The site on this RNA-binding protein from a Flavobacteriaceae bacterium posed a mixed chemical problem: its helices placed nonpolar side chains, which favor burial, beside charged and amide groups, which need water or a polar partner. The binder was a 124-residue nanobody. All structures and binding effects described here were predicted by computer, and none was measured.

Target: MSKRKFDIQKLSEVITEFSNQKQINPGLYNVRISEIWKNTMGKNILAYTEKVSLKKDKLYVKIKSSALKEELRFGESKITKLLNENIGSNSIKQIVFY

Starting nanobody: QVQLQESGGGLVQAGGSLRLSCAASGRTSDISASGWFRQAPGKEREFVAAVVVITGRAYYADSVKGRFTISRDNAKNTVFLQMNSLKPEDTAVYYCAGGETVLGVRRESKWNYWGKGTQVTVSS

Computed backbone of the complex, before any changes:
Amino acid sequence: MSKRKFDIQKLSEVITEFSNQKQINPGLYNVRISEIWKNTMGKNILAYTEKVSLKKDKLYVKIKSSALKEELRFGESKITKLLNENIGSNSIKQIVFY
Amino acid sequence: QVQLQESGGGLVQAGGSLRLSCAASGRTSDISASGWFRQAPGKEREFVAAVVVITGRAYYADSVKGRFTISRDNAKNTVFLQMNSLKPEDTAVYYCAGGETVLGVRRESKWNYWGKGTQVTVSS
Repeated sequence: MSKRKFDIQKLSEVITEFSNQKQINPGLYNVRISEIWKNTMGKNILAYTEKVSLKKDKLYVKIKSSALKEELRFGESKITKLLNENIGSNSIKQIVFY
Repeated sequence: QVQLQESGGGLVQAGGSLRLSCAASGRTSDISASGWFRQAPGKEREFVAAVVVITGRAYYADSVKGRFTISRDNAKNTVFLQMNSLKPEDTAVYYCAGGETVLGVRRESKWNYWGKGTQVTVSS
């Protein structure tokens, strides 16, 4: 079997499996949400991110910089939209920065 | 590396408008903030405006608030500065800047990449 079937055409299938795993294994789902955060927000914001956890429809993100928290709160709507696009569903309705 | 190229400078009468553009090329994924600084003859380069890429939040120097608008087209890696109600004291070389951090955007030292500048001259 070719690795090519995981390269381009499998992204939506990976996201679908990711969502299904939420219902079966919540701990593994949170690990995959952390990867979505990393890939969406980039390394500069990731360097200040201590924890990412999705509980129901709220994404809890611990940020170790008060200045960055205020910056990210300002853009919550845009960040939520970007995260949901990369997830492939409207799983997140609100982000809580603490 | 990142290369920045400004355009849109020129001569305009007081009260007029100009729109500056800055196209980014190269490793543009390193850019977390885009900004504009300016330097008048005999003066230090000063902050004008900045926009944070991921949030879209804009920052302005007090002297340009309400008159200038910064915006960014993320798909084209291009930042714009719309300058309205121009005054003679806005005369300067305007520099596009790209930064790898979103913190301290008003400080010149936080910016990693710089364009060559474009002249804006506002006549009385």

Residues were numbered sequentially along each chain, not by an antibody scheme. In the starting model, the binder's CDR2 loop lay against target M41, E71, L72, F74, G75, K78 and L82, while CDR3 reached N44 and A67. Every substitution was made in the binder, and each variant was compared with the parent, the best design up to that point.

Our model suggested that G56D in CDR2 with V102L in CDR3 enhanced recognition of the target. G56 had only grazed target K78, whereas D56 lay against it and formed a salt bridge. V102 had scarcely reached target L68, but the longer leucine packed against I45, L68 and E71. Charge pairing and nonpolar burial were both plausible contributors, and this variant became the parent.

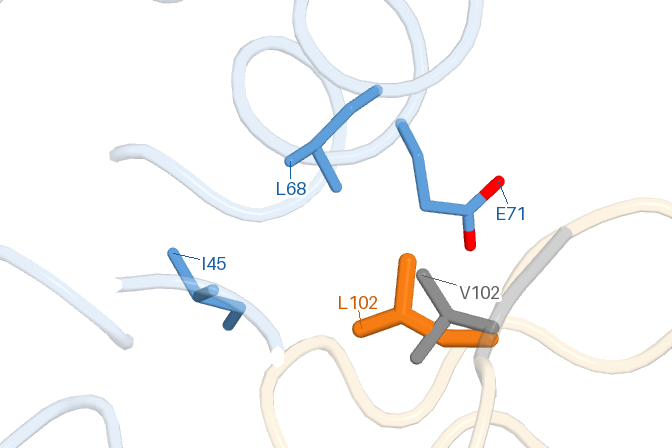
V102L beside target I45, L68 and E71, with the old side chain gray, the new one orange and target residues blue. Only one of the repeated predictions is pictured each time, with dashes for its possible hydrogen bonds; the discussion ignores those that don't recur across predictions.

The predicted outcome for E100R in CDR3 was a wash, and it was not kept. Both residues hydrogen-bonded to target N44 through the binder's backbone, which may explain why reversing the side-chain charge mattered little.

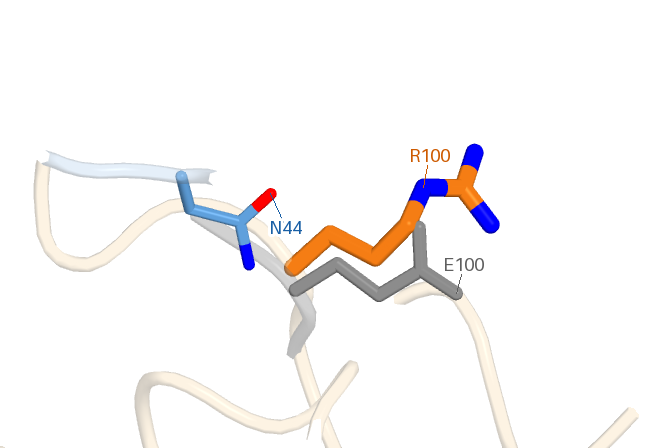
E100R beside target N44.

In silico, the affinity of the I54S/L102M variant declined sharply. In the parent, I54 in CDR2 had covered target M41 and I45, and L102 had met I45, L68 and E71. The discarded variant could not be placed reliably. Serine offers little nonpolar surface and methionine is more flexible than leucine, so either might have loosened this packing.

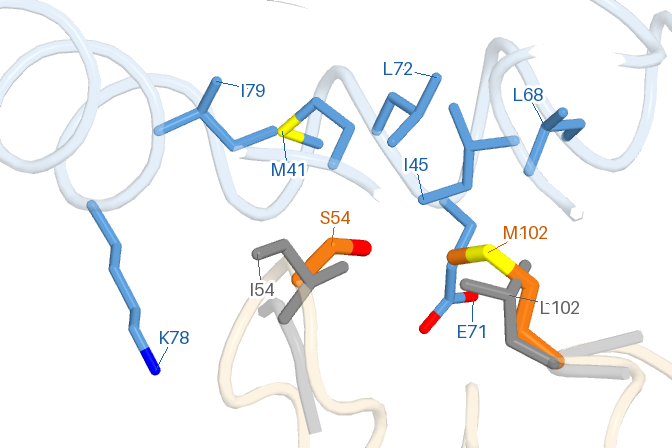
I54S and L102M among target residues including M41, I45, L68 and E71.

The S32D variant, altered in CDR1, was predicted to be a stronger binder than the parent and replaced it. Serine had hydrogen-bonded to target N44, and aspartate kept that bond while also resting against the residue. A carboxylate is a good acceptor for an asparagine amide, which probably helped.

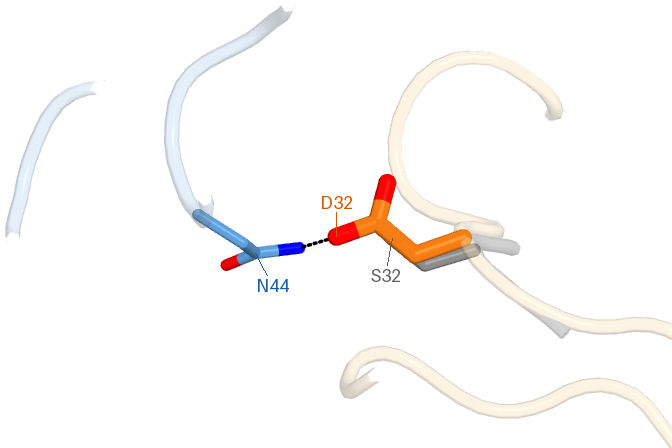
S32D beside target N44.

For R57H in CDR2 with W111Y in CDR3, predicted affinity was improved, and both were carried forward. R57 had formed a salt bridge with target E71 and packed against F74. Histidine hydrogen-bonded to E71 and lay against both residues, perhaps because its compact polar ring suited an acid with an aromatic neighbor. Position 111 made no lasting contact before or after, and binder D32 lost its packing against N44. Neither substitution could be credited alone.

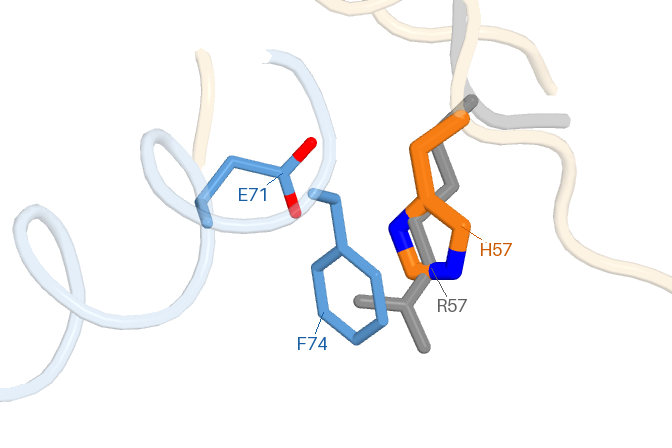
R57H beside target E71 and F74.

Bearing N112D in CDR3, the binder was expected to bind with essentially unchanged strength. Neither residue engaged the target consistently, so the added charge had no evident partner. The parent was retained.

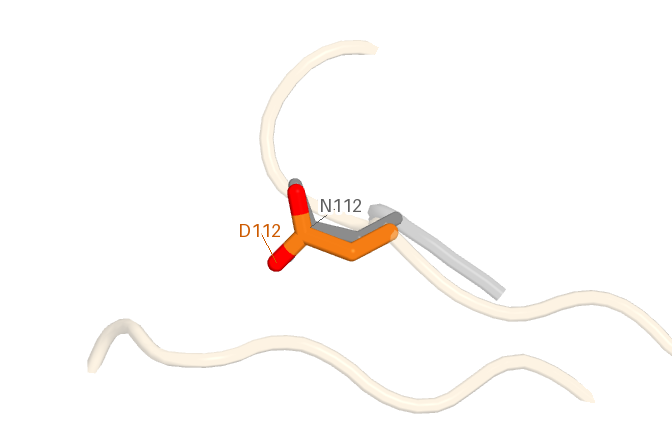
N112D, with no target residue near enough to be drawn.

Modelling suggested that V52Y with V53S, both in CDR2, greatly hindered recognition, and the pair was dropped. Position 52 still lay against target E71, and the backbone at 53 still hydrogen-bonded to K78. Packing even increased elsewhere, between binder I54, Y59 and L102 and target I45, E71 and N44, respectively. The contacts therefore did not explain the result, although replacing two β-branched valines might have disturbed the loop's shape.

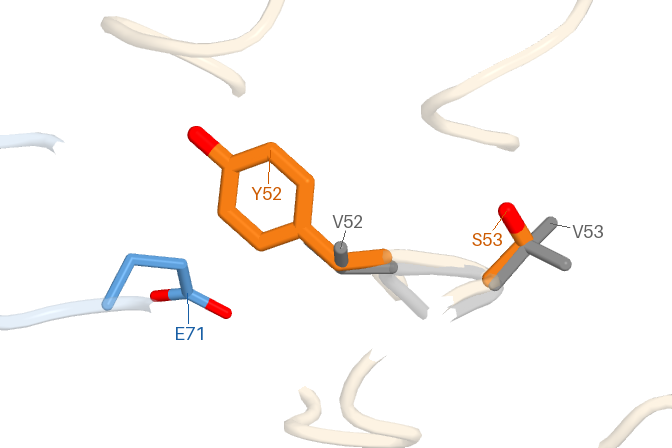
V52Y and V53S beside target E71.

The computed outcome for H57F in CDR2 with L103H in CDR3 was a large loss, and the parent stood. No dependable binding arrangement emerged. Phenylalanine could not reproduce the hydrogen bond from H57 to target E71, and histidine put a polar ring where L103 had met the methyl group of A67. Either mismatch could have been responsible.

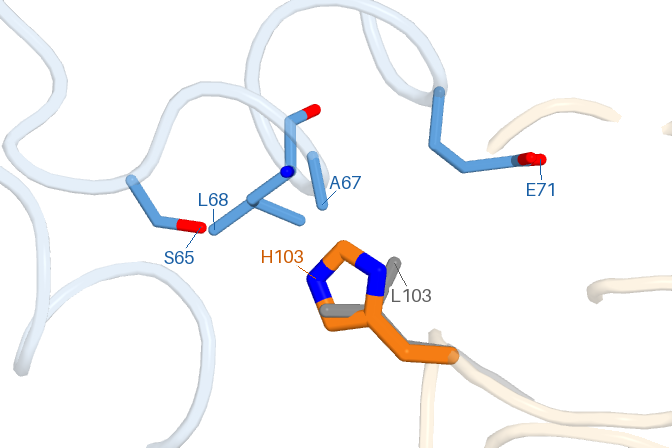
L103H near target S65, A67, L68 and E71, with the variant laid onto the parent's pose.

In silico, the affinity of the V52Y/H57K variant fell far below the parent's, and it was set aside. Y52 stayed against target E71, while K57 traded histidine's hydrogen bond and packing there for a salt bridge and still touched F74. Binder T55, however, lost both its hydrogen bond and its packing with E71. Crowding by tyrosine was a possible cause, consistent with the earlier V52Y variant, but that substitution was never tested alone.

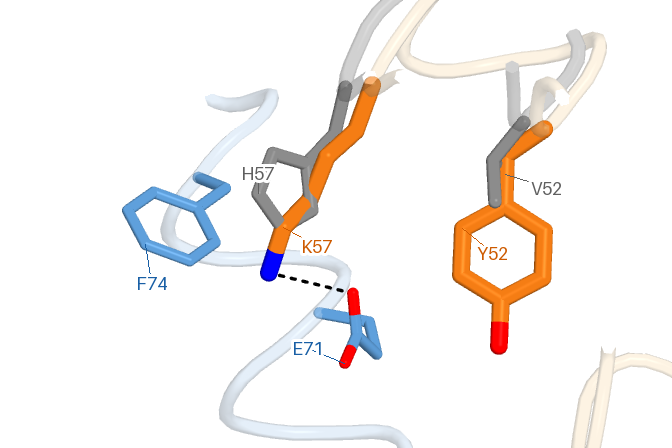
H57K and V52Y beside target E71 and F74.

The E100G variant was predicted to be about as strong a binder as the parent and was not adopted. The backbone hydrogen bond to target N44 gave way to a marginal contact. Together with E100R, this implied that neither the side chain nor that bond contributed much.

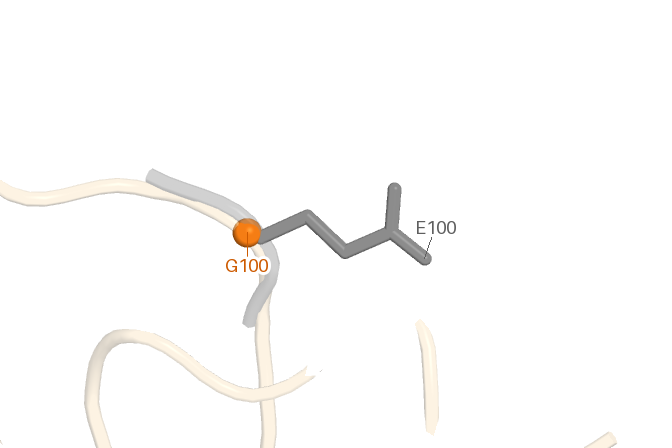
E100G, with no target residue within drawing range.

For Y59W in CDR2 with L103E in CDR3, predicted affinity was severely compromised, and neither was kept. Y59 had hydrogen-bonded to target E71, which tryptophan hardly reached. E103 preserved leucine's contact with A67 and added hydrogen bonds to S65 and the L68 backbone, while binder E100 lost its bond to N44. The new bonds may not have repaid the cost of stripping water from a carboxylate, though the tryptophan could also have contributed.

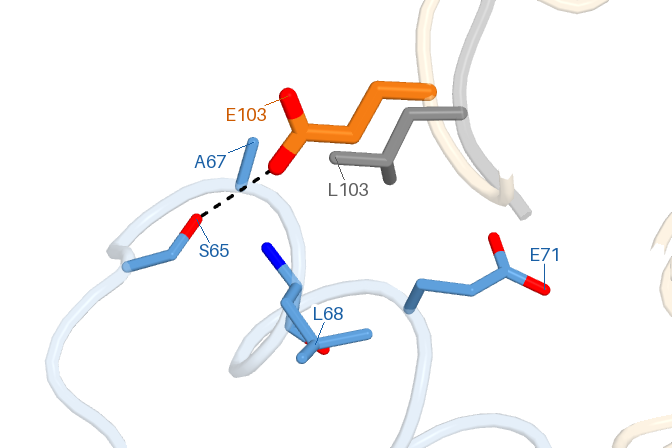
L103E beside target S65, A67, L68 and E71.

Bearing T55A and Y59D in CDR2, the binder was expected to bind far less strongly, and both were rejected. Its placement on the target was uncertain. T55 had hydrogen-bonded to target E71 and fitted against E71, L72 and G75. Alanine lacked that hydroxyl, and D59 replaced another hydrogen-bond partner of E71 with a potentially repulsive charge.

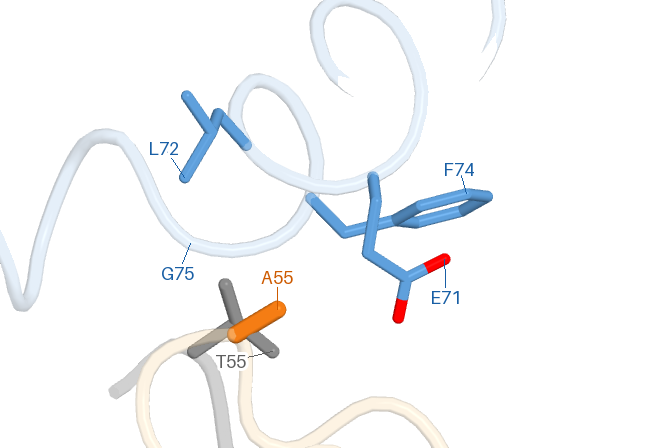
T55A beside target E71, L72, F74 and G75.

Our model suggested that I54V with L102Y strongly impaired recognition, leaving the parent in place. V54 kept isoleucine's contact with target M41 and added I45, while Y102 kept leucine's contacts with I45 and L68 and added N44. Only the bond from binder E100 to N44 was lost, which E100G had suggested was dispensable. The contacts offered no clear explanation, although tyrosine may have fitted the aliphatic patch poorly.

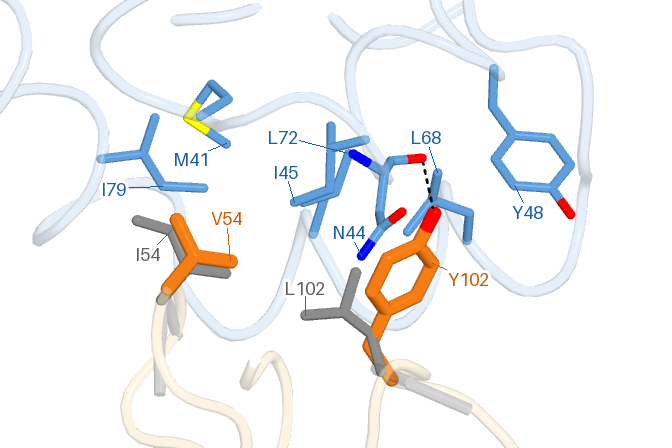
I54V and L102Y among target residues including M41, N44, I45 and L68.

The predicted outcome for T55Y with L103A was a large loss, and the pair was discarded. The model settled on no trustworthy complex. Tyrosine may have been too large for threonine's place against target E71, L72 and G75, while alanine offered less surface to A67 than leucine had.

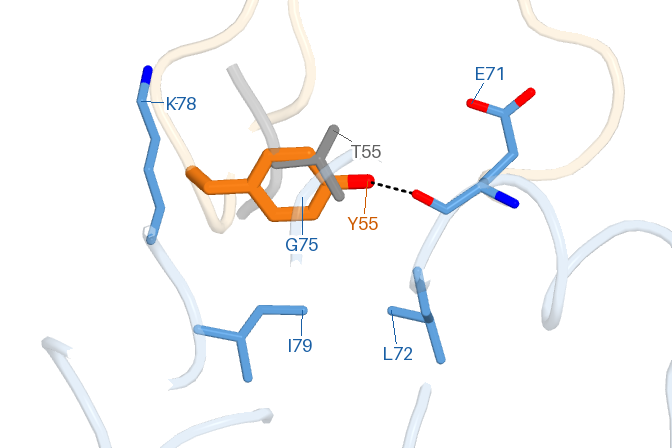
T55Y beside target E71, L72, G75, K78 and I79.

In silico, the affinity of the D56W variant declined, and aspartate was retained. Tryptophan still lay against target K78 but formed no salt bridge, and the backbone hydrogen bond from binder V53 to K78 disappeared. A close like-charge approach between binder R72 and K78 also vanished, without rescuing the variant. The bulky ring may have displaced the lysine from the loop.

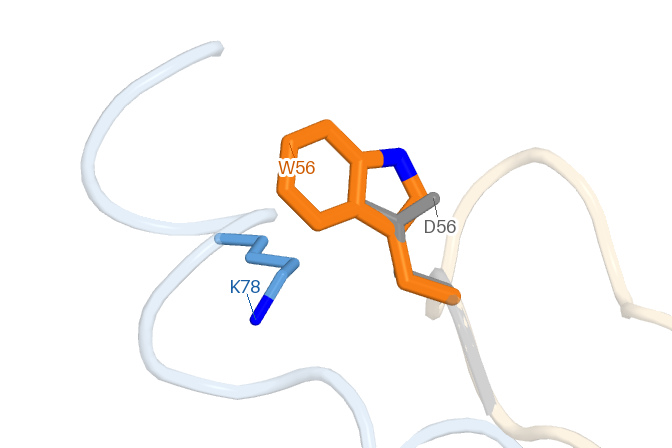
D56W beside target K78.

The A58L/Y59K variant, altered in CDR2, was predicted to be a stronger binder and became the parent. Position 58 had no persistent target contact in either form. K59 gave up tyrosine's hydrogen bond to target E71 and only brushed that residue, while binder L103 gained packing against L68. This extra burial, or a positive charge near E71, might have helped, but the substitutions were not separated.

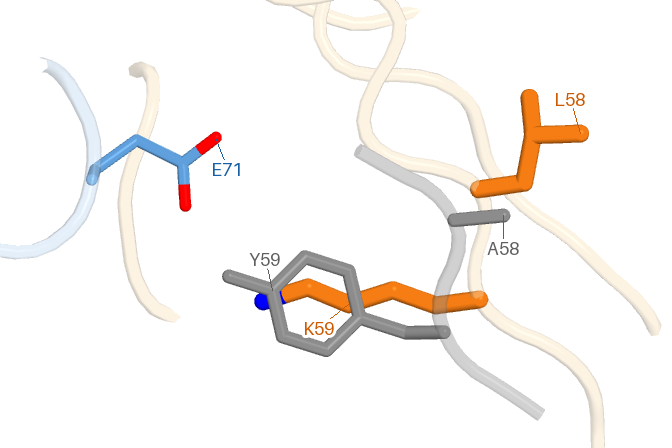
Y59K and A58L near target E71.

For D56G, predicted affinity was essentially unaltered, and D56 stayed. Glycine lost the salt bridge and packing with target K78 and only skimmed F74 and K78. The salt bridge thus appeared dispensable in this parent, suggesting that the D56W penalty came from bulk and that V102L may have supplied much of the first gain.

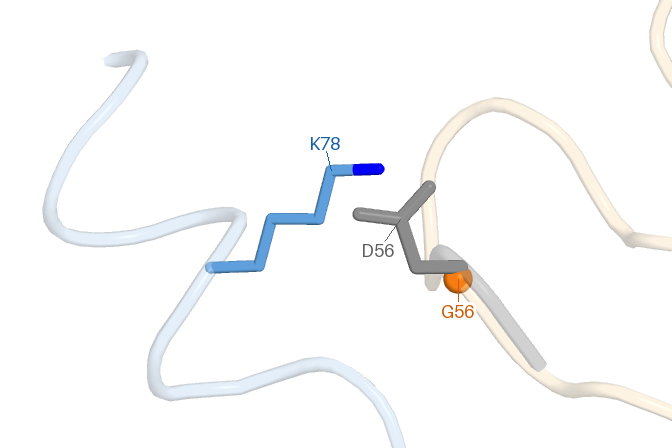
D56G beside target K78.

Bearing D30E in CDR1 and R107K in CDR3, the binder was expected to bind about as strongly as before, and neither was adopted. D30 had formed a salt bridge with target K43, whereas E30 held no stable contact, and position 107 had none in either form. The bridge probably added little, as is common for ion pairs exposed to water.

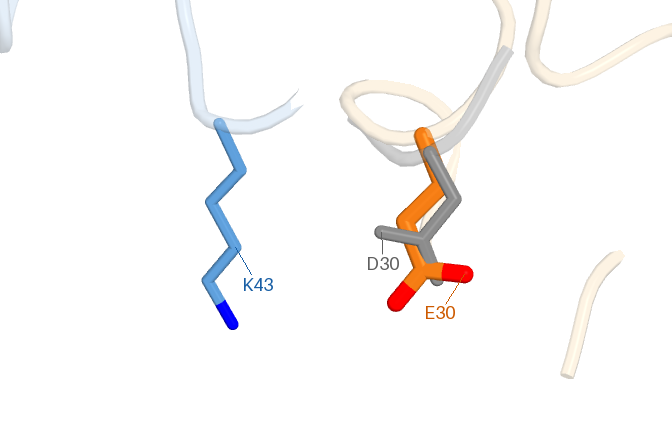
D30E near target K43.

The best design overall was the A58L/Y59K variant, which also carried S32D, G56D, R57H, V102L and W111Y. It was predicted to bind far better than the starting nanobody, and its interface was modelled with confidence.

Final nanobody: QVQLQESGGGLVQAGGSLRLSCAASGRTSDIDASGWFRQAPGKEREFVAAVVVITDHLKYADSVKGRFTISRDNAKNTVFLQMNSLKPEDTAVYYCAGGETLLGVRRESKYNYWGKGTQVTVSS

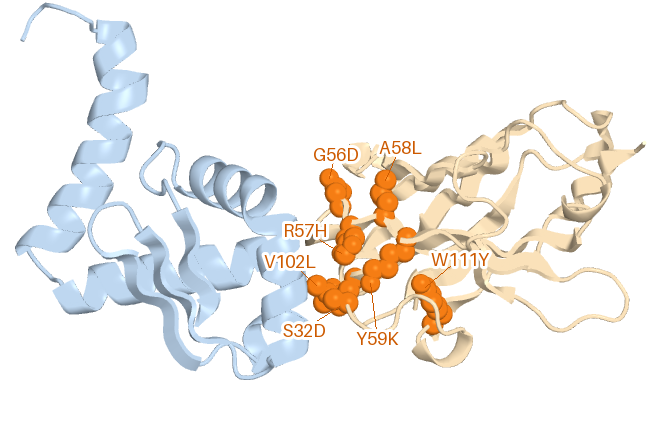
The final complex, with the target pale blue, the binder pale orange and side chains that differ from the start as orange spheres.

Overall, the predictions favored aliphatic side chains on the target's nonpolar patches: binder I54 against M41, L102 against I45 and L68, and L103 against A67 and L68. Around target E71, they favored compact residues, namely V52 for packing and T55 and H57 for hydrogen bonds, with H57 also meeting F74. Binder V53 held K78 through its backbone, D32 suited N44, and K59 was favored alongside L58. Positions 100 and 112 tolerated changes of charge, and the salt bridges to target K43 and K78 appeared optional.

The predictions disfavored tryptophan at binder position 56 and every variant that replaced V52, I54, T55, L102 or L103, although those replacements all came in pairs and their individual costs remained uncertain. Additional contacts did not by themselves improve predicted binding, and close fit appeared to matter more than extra bulk or charge pairing.